Client: The target is LfgN from Photobacterium: MSQKSISIIKRFIQDIHNDLSDYQQLYQLLKVQHYNMLHRNGDKLTAMAEPHQHLLQQLQLRAEQRTRLLNQLGMDSSPDSINRLIAALPSQYRHPVSGKWQKLKELVHTCMAQNERNSRLLMMQQDILTQVLHPDNDATYQPA

The starting nanobody, numbered sequentially, is: EVQLVESGGGLVQAGGSLRLSCVASGITVSGRIMAWYRQPPGNERDWVATILPRGTIYADSVKGRFTVSRDNAKNTLYLQMNSLEPEDTATYYCWDEPDNIWGQGTLVTVSS

A model of the two together, with the target as the first chain:
């Protein structure tokens, strides 16, 4: 294994660690967002928007960088390619990295599920507001 | 068991400053979303500030006057309050927002 390949692999392992940290932060943000949506704390939700978007941008940039690192090894970012990369690691890294990767996949799914719950709640609140502001359901306001 | 204990409240003249502390046990404050809320006498709890892993957000009423910080070594969250006004009179609460754990509060009274 070349010195260049060893360097790329070390960056890939650090990338998993950084993603674990950032996705844990995202999960916290999504839980806090959900609470404030339920309680209609609009000022706080507005104030959270930029920190939330900044974190999402960092996660997106890191995913793009990870794909470029894998491409330098002649690999794509598919689950099969990543599993093969982990299986090819030196033995002292293989189990710890595999465990962290599995935890990361679980955390990403947890964040996706919470984000879907938040999106559904937001859509439901918008529908209620639309009915209050535009009472088209009231037959007495039929336009010509 | 998770506990949050606020301290540093007291009586202060309008225009004055005060620093509140929130000591956590059972959780680590580093990298955690934590908040300060306040409950004015006879009113509901109002959001004051939230510290995020990267950055801090404030309610408009306190922006520029209040600063949230943390000391990870002491597992402590701080609220520095400057240019205090009588309207800042309230019981101040520390909150572990993701897990909905509140402190018992510390009273701040701002006299005119």
């Amino acid at each position: 294994m070349s010195q260049k390949s060893i360097s790329i692999i070390k960056r890939f392992i650090q990338d998993i660690h950084n993603d674990l940290s950032d996705y844990q932060q995202l999960y916290q943000l999504l839980k806090v967002q959900h609470y404030n949506m339920l309680h209609r704390n609009g000022d706080k939700l507005t104030a959270m928007a930029e920190p939330h978007q900044h974190l999402l941008q960092q996660l997106q940039l890191r995913a793009e960088q990870r794909t470029r690192l894998l491409n330098q090894l002649g690999m794509d970012s598919s689950p099969d390619s990543i599993n093969r990369l982990i299986a090819a690691l030196p033995s002292q890294y293989r189990h710890p990295v595999s465990g962290k990767w599995q935890k990361l996949k679980e955390l990403v799914h947890t964040c996706m599920a919470q984000n879907e719950r938040n999106s559904r709640l937001l859509m439901m609140q918008q529908d209620i507001l639309t009915q209050v502001l535009h009472p088209d359901n009231d037959a007495t306001y039929q336009p010509a | 068991e998770v506990q949050l204990v606020e301290s540093g409240g007291g009586l202060v003249q309008a225009g004055g400053s005060l620093r509140l502390s929130c000591v956590a046990s059972g959780i680590t404050v580093s990298g955690r979303i934590m908040a300060w809320y306040r409950q004015p006498p006879g009113n509901e709890r109002d959001w004051v500030a939230t510290i995020l892993p990267r950055g801090t957000i404030y309610a408009d009423s306190v922006k520029g006057r209040f600063t949230v910080s943390r000391d990870n070594a002491k597992n402590t969250l701080y609220l520095q309050m400057n240019s205090l006004e009588p309207e800042d009179t309230a019981t101040y609460y520390c909150w572990d927002e993701p897990d909905n754990i509140w402190g018992q509060g510390t009273l701040v009274t701002v006299s005119s």

Consultant: Every structure and binding effect here is a computed prediction, not a measurement.

Client: What happens with I33L and I57N in the binder?

Consultant: The design ranks far below the start, which remains the template for further substitutions. There, Ile33 in CDR1 rests against target Gln28, Leu29 and Val32, and Ile57 in CDR2 covers target Ala47 and Met48. Polar asparagine may suit that nonpolar patch poorly, but no reliable pose emerges, and neither substitution can be singled out.

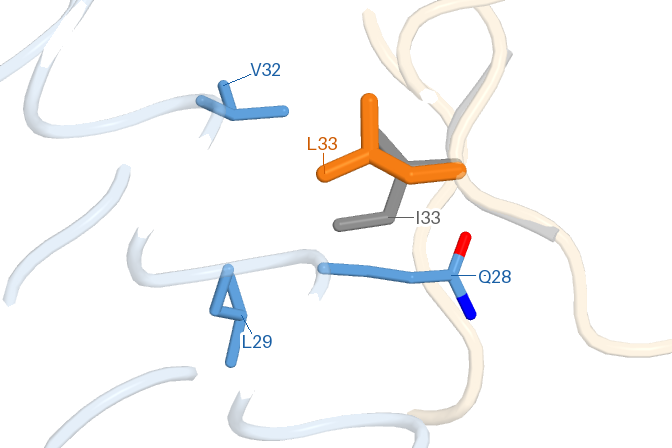
I33L is overlaid on the template's pose, with the old side chain gray, the new one orange, and target Gln28, Leu29 and Val32 blue. The close-ups each come from a single predicted structure, whose polar contacts are dashed; the text counts only contacts that most of the models share.

Client: How about I57V with Y58F?

Consultant: This scores above the template and replaces it. The shorter Val57 keeps target Ala47 but gives up Met48, while binder position 58 makes no lasting contact with either ring. Hydrogen bonds from binder Thr50 to target Lys44 and binder Arg54 to target Gln58 also disappear, so the contacts don't explain the gain.

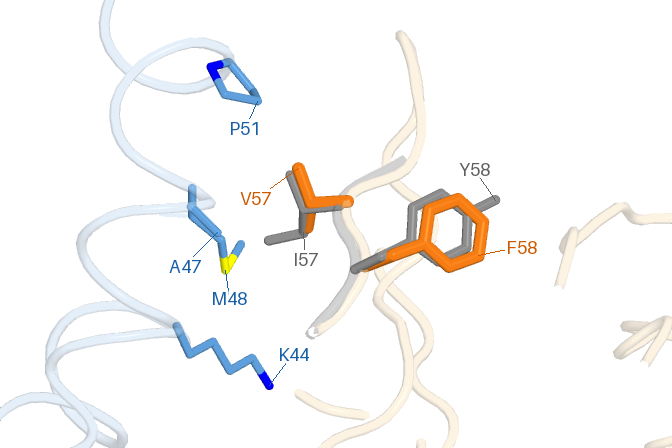
I57V and Y58F are shown with target Lys44, Ala47, Met48 and Pro51.

Client: And L52Y together with E97V?

Consultant: That ranks far lower, with no dependable pose. Binder Leu52 normally lies against target Leu29 and Pro51. Glu97 in CDR3 touches target Val32, hydrogen-bonds to Asn36 and forms a salt bridge with Lys44. Valine can make neither polar interaction, a plausible cost, though the bulkier tyrosine may contribute.

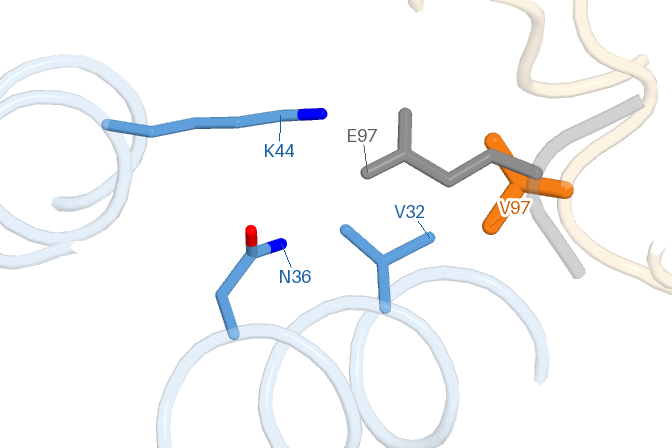
E97V is overlaid on the template's pose beside target Val32, Asn36 and Lys44.

Client: What does D99K do alone?

Consultant: It scores far below the template. Asp99 in CDR3 pairs with target Lys31, and the substitution would turn that attraction into a meeting of two positive charges. Repulsion is a reasonable inference, although the new design cannot be placed with confidence.

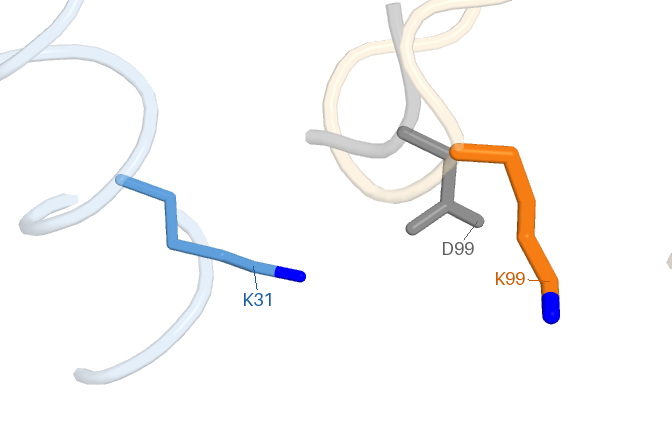
D99K is overlaid on the template's pose beside target Lys31.

Client: Where does L52F with R54A land?

Consultant: Far lower. Binder Phe52 keeps target Leu29 and Pro51 and adds Met48. Binder Ala54, however, only grazes target Gln25, whereas arginine forms a salt bridge with target Asp22. Neither the added packing nor the removal of a positive charge near target Arg62 rescues the design. The lost arginine or the larger ring could be responsible.

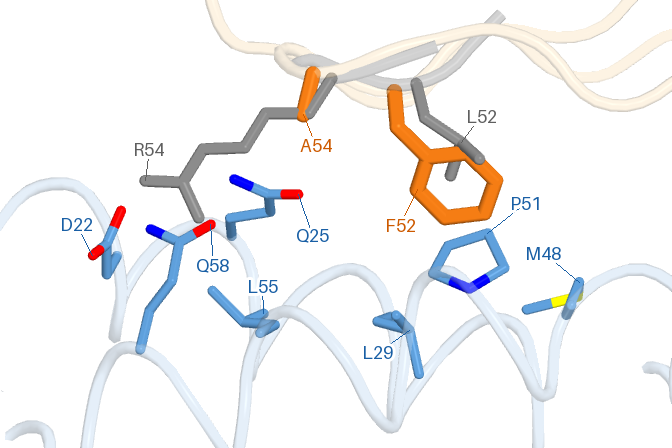
L52F and R54A appear with target Asp22, Gln25, Leu29, Met48 and Pro51.

Client: What about E97F and P98Q?

Consultant: The pair ranks far below the template and yields no trustworthy pose. Phenylalanine cannot reproduce binder Glu97's polar bonds to target Asn36 and Lys44. Glutamine meanwhile replaces a rigid proline that sits against target Gln28 and Val32, so CDR3 may lose both charge pairing and shape.

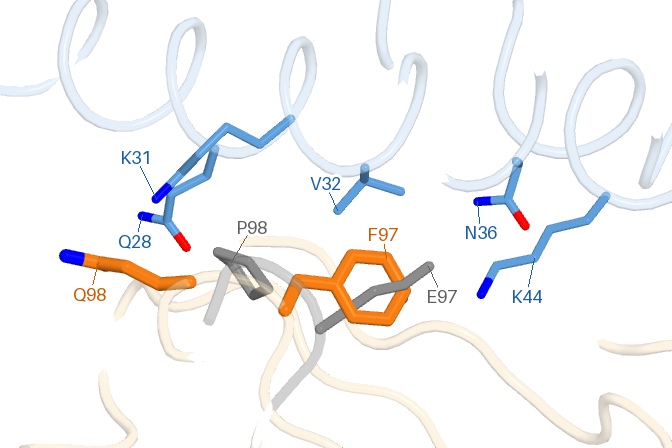
E97F and P98Q are overlaid on the template's pose with target Gln28, Val32, Asn36 and Lys44.

Client: How does I33K with L52Q fare?

Consultant: It scores far lower, and its placement is uncertain. In the template, binder Ile33 and Leu52 both touch target Leu29, within a nonpolar surface that includes Val32 and Pro51. Burying a charge and an amide there is probably costly, since both would give up water for poor partners.

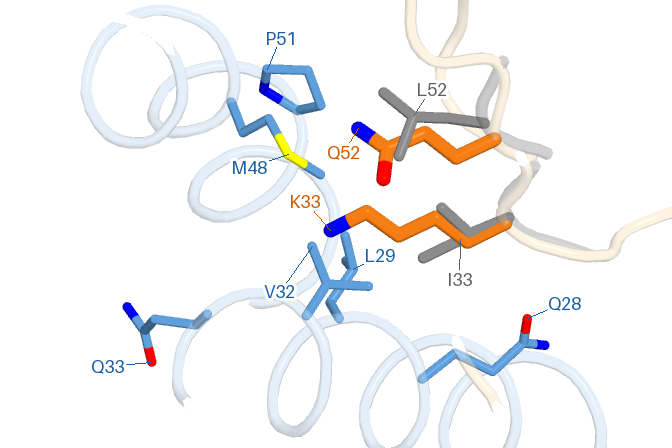
I33K and L52Q are overlaid on the template's pose with target Gln28, Leu29, Val32 and Pro51.

Client: And if I33K comes with L52Y?

Consultant: That also ranks far lower, and the binder sits differently. Its Tyr52 lies against target Leu29, Met48 and Pro51, but its Lys33 holds no stable contact. Isoleucine's packing and its backbone hydrogen bond to target Gln28 are both gone, so even a backbone bond can be lost when side chains change.

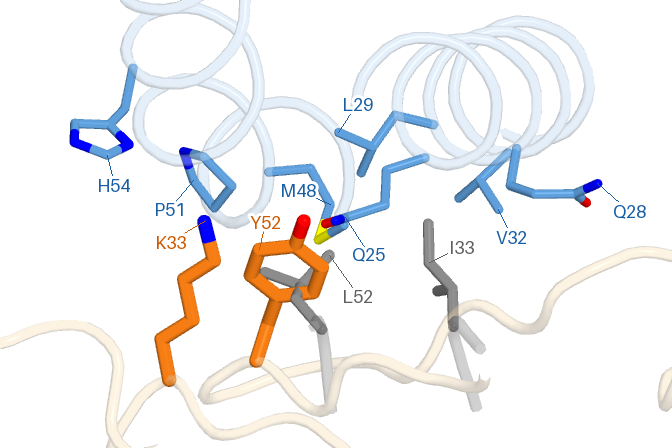
L52Y and I33K are shown with target Gln28, Leu29, Val32, Met48 and Pro51.

Client: What comes of R54Y plus V57L?

Consultant: The design falls far below the template. Binder Tyr54 trades the salt bridge with target Asp22 for a hydrogen bond and leans on target Leu55. Binder Leu57 reaches target Met48 as well as Ala47, and binder Thr50 regains its bond to target Lys44. These additions don't explain the drop; losing arginine's charge or enlarging position 57 might.

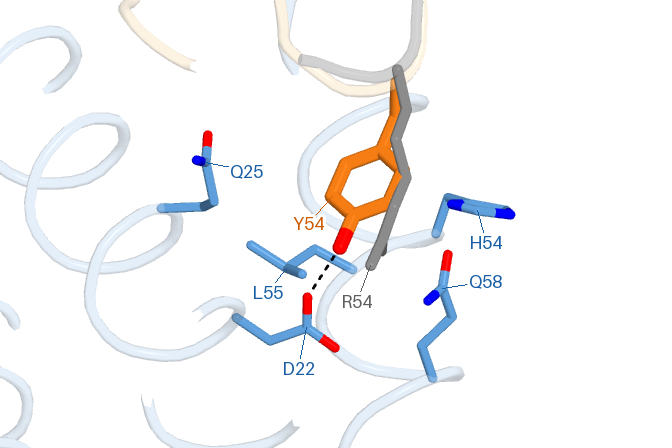
R54Y is shown with target Asp22, Gln25, His54, Leu55 and Gln58.

Client: What about I33L with P53A?

Consultant: It ranks about level, so the template stays. Binder Leu33 keeps isoleucine's contacts, while Ala53 only brushes target Gln25, where proline packs. Hydrogen bonds appear from binder Arg54 to target Gln58 and from binder Pro98's backbone to target Lys31. In exchange, binder Gly31 loses target Gln28 and binder Val57 loses target Ala47. Leucine seems tolerable here, which casts suspicion on I57N in the first design.

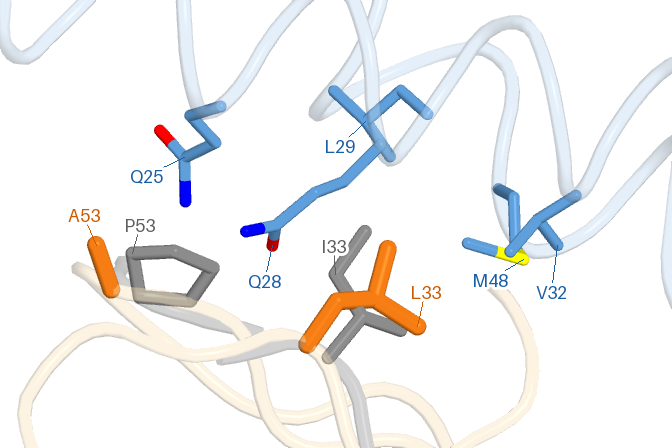
I33L and P53A appear with target Gln25, Gln28, Leu29 and Val32.

Client: How does P98Y compare?

Consultant: It scores below the template. The pose changes, and binder Tyr98 meets target Arg84 instead of proline's partners, Gln28 and Val32. The large ring may not fit the original site.

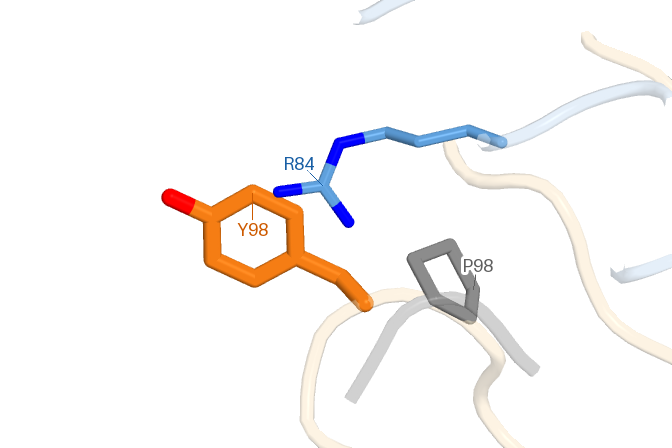
P98Y is shown with target Arg84, the old binder overlaid on the new pose.

Client: And I33T with P53Y?

Consultant: This one ranks far lower. Binder Thr33 keeps its contacts with target Gln28 and adds a hydrogen bond there, but no longer reaches Leu29 or Val32. Binder Tyr53 still lies against target Gln25, while binder Gly31 loses its backbone bond to target Gln28. The extra polar bond probably cannot repay the lost hydrophobic packing, though tyrosine may share the blame.

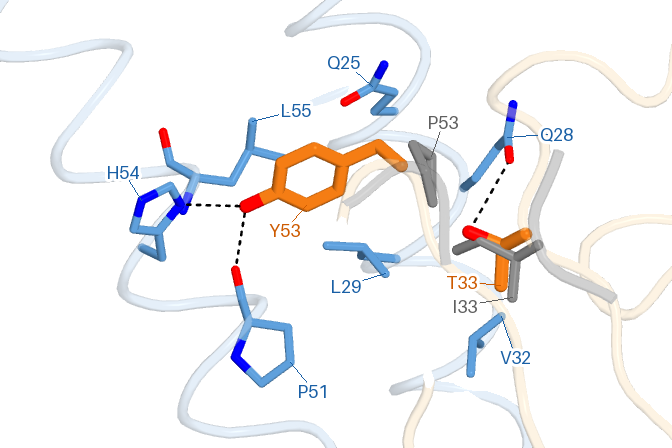
I33T and P53Y are shown with target Gln25, Gln28, Leu29 and Val32.

Client: What do R32K and P98V do?

Consultant: They rank higher, and both enter the template. Binder position 32 only skims target Gln28 with either residue. Binder Val98 keeps target Gln28 and exchanges Val32 for Lys31. A compact side chain without proline's backbone constraint may fit better, but its effect isn't isolated. The salt bridges from binder Arg54 to target Asp22 and binder Asp99 to target Lys31 drop out, so neither appears indispensable.

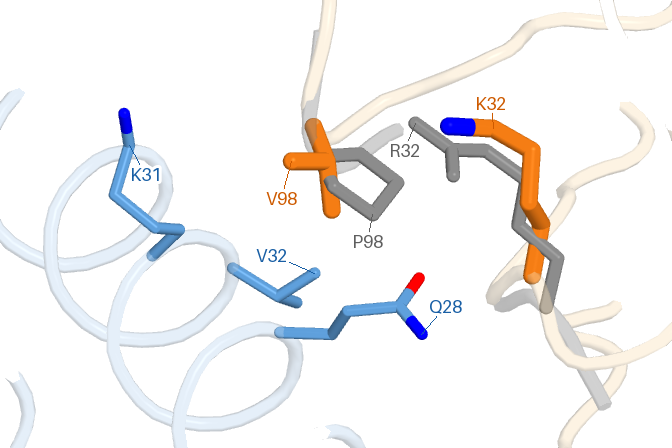
P98V and R32K appear with target Gln28, Lys31 and Val32.

Client: What about L52Y combined with E97Y?

Consultant: That scores far below the new template, without a credible pose. Binder Leu52's contact with target Pro51 would have to accommodate a larger ring, and binder Tyr97 has no negative charge to offer target Lys44. Crowding and lost charge pairing are both plausible causes.

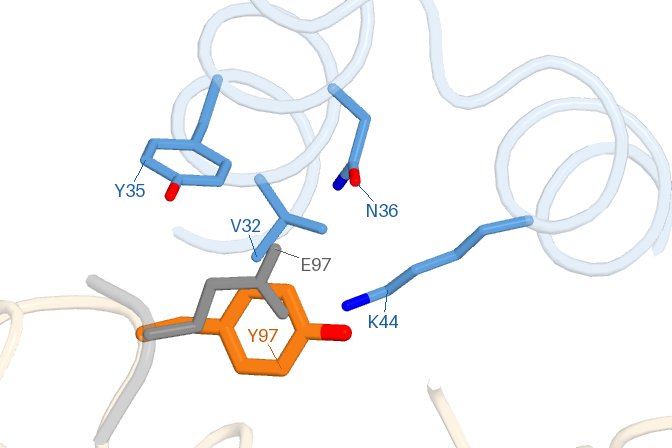
E97Y is overlaid on the template's pose with target Val32, Tyr35, Asn36 and Lys44.

Client: And V29I with E97F?

Consultant: Again the design ranks far lower and cannot be placed reliably. Binder Val29 has no consistent target contact, whereas binder Glu97 engages target Val32, Asn36 and Lys44. Losing glutamate is the likelier cause, as every replacement so far accompanies a large drop, though always alongside another substitution.

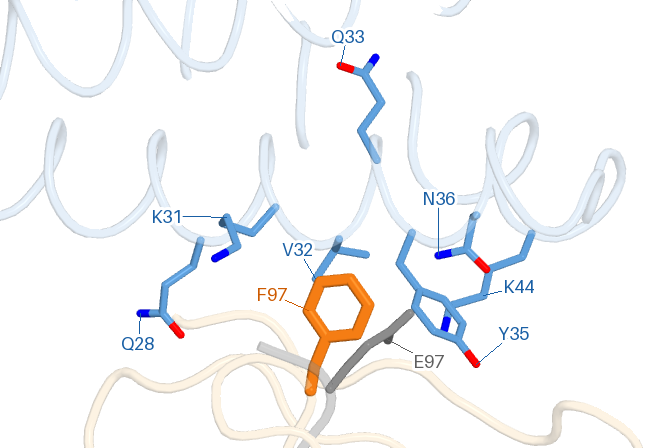
E97F is overlaid on the template's pose near target Val32, Tyr35, Asn36 and Lys44.

Client: Where does W95F rank?

Consultant: Higher, and it becomes the template. Phe95 in CDR3 preserves tryptophan's packing against target Tyr35, and binder Asn100 now joins it. Binder Glu97 loses its hydrogen bond to target Asn36, and binder Val98 leaves target Lys31. The gain belongs to this substitution, perhaps because a smaller aromatic ring lets the loop settle around the target's tyrosine.

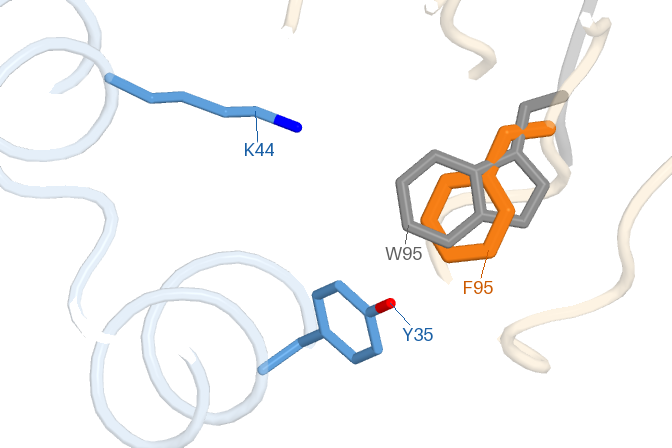
W95F is shown with target Tyr35 and Lys44.

Client: How about G31S and V98N?

Consultant: Together they score far below the template. Binder Asn98 still packs against target Gln28 and adds a hydrogen bond to it, and binder Val57 gains target Pro51. Yet binder positions 31 and 33 both lose their backbone bonds to that glutamine. Serine may disturb a loop shape that glycine permits, or asparagine may compete for the same partner.

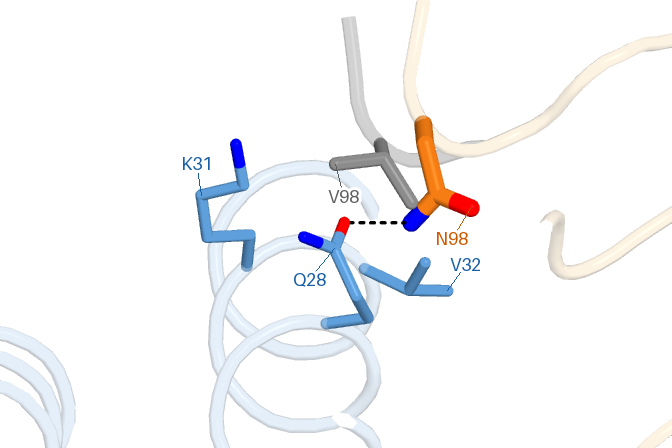
V98N appears with target Gln28, Lys31 and Val32.

Client: What does P53Q change?

Consultant: The ranking is essentially unchanged, and the template is kept. Binder Gln53 makes only glancing contact with target Ser21 and Gln25, replacing proline's packing on the latter. As with P53A, this suggests that the packing contributes little.

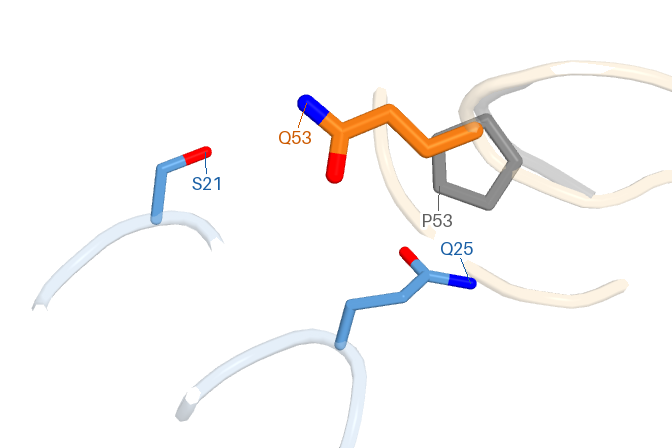
P53Q is shown with target Ser21 and Gln25.

Client: Which design is best overall?

Consultant: The one carrying R32K, I57V, Y58F, W95F and P98V. It ranks far above the start, with a confidently predicted interface. Its sequence is: EVQLVESGGGLVQAGGSLRLSCVASGITVSGKIMAWYRQPPGNERDWVATILPRGTVFADSVKGRFTVSRDNAKNTLYLQMNSLEPEDTATYYCFDEVDNIWGQGTLVTVSS

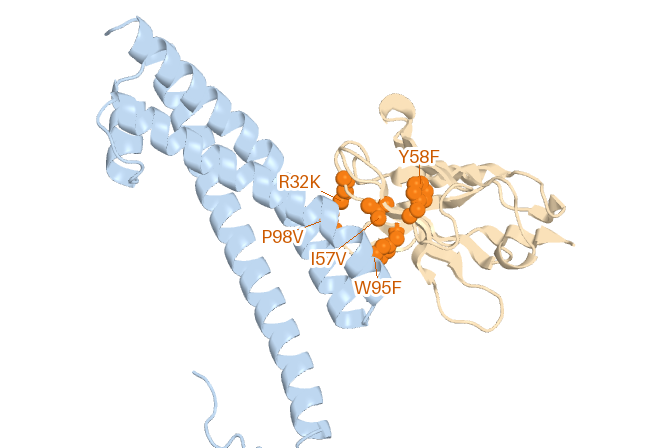
The final complex shows the target in pale blue, the binder in pale orange, and side chains that differ from the start as orange spheres.

Client: So what does this target want from a binder?

Consultant: The predictions favor moderately sized hydrophobic side chains against its helices, supported by specific polar bonds. In CDR1, that means isoleucine or perhaps leucine at 33 against target Leu29 and Val32, with the backbones of binder Gly31 and Ile33 bonding to target Gln28. In CDR3, they favor Glu97 paired with target Lys44, which framework Tyr37 and Trp47 also contact. Phenylalanine is preferred over tryptophan at binder position 95, against target Tyr35, and compact valine suits 98, against target Gln28.

In CDR2, they favor Leu52 on target Pro51 and Val57 on target Ala47 and Met48, along with Arg54, whose salt bridge to target Asp22 is present in the final model. Binder position 53 is more forgiving, accepting glutamine and apparently alanine.

On the binder, they argue against lysine at 99 and tyrosine at 98. From paired substitutions only, they also discourage polar residues at 33, aromatic rings at 52, and replacing Gly31, Arg54 or Glu97. Added contacts alone are no guide to better predicted binding, especially when these interactions are given up in return.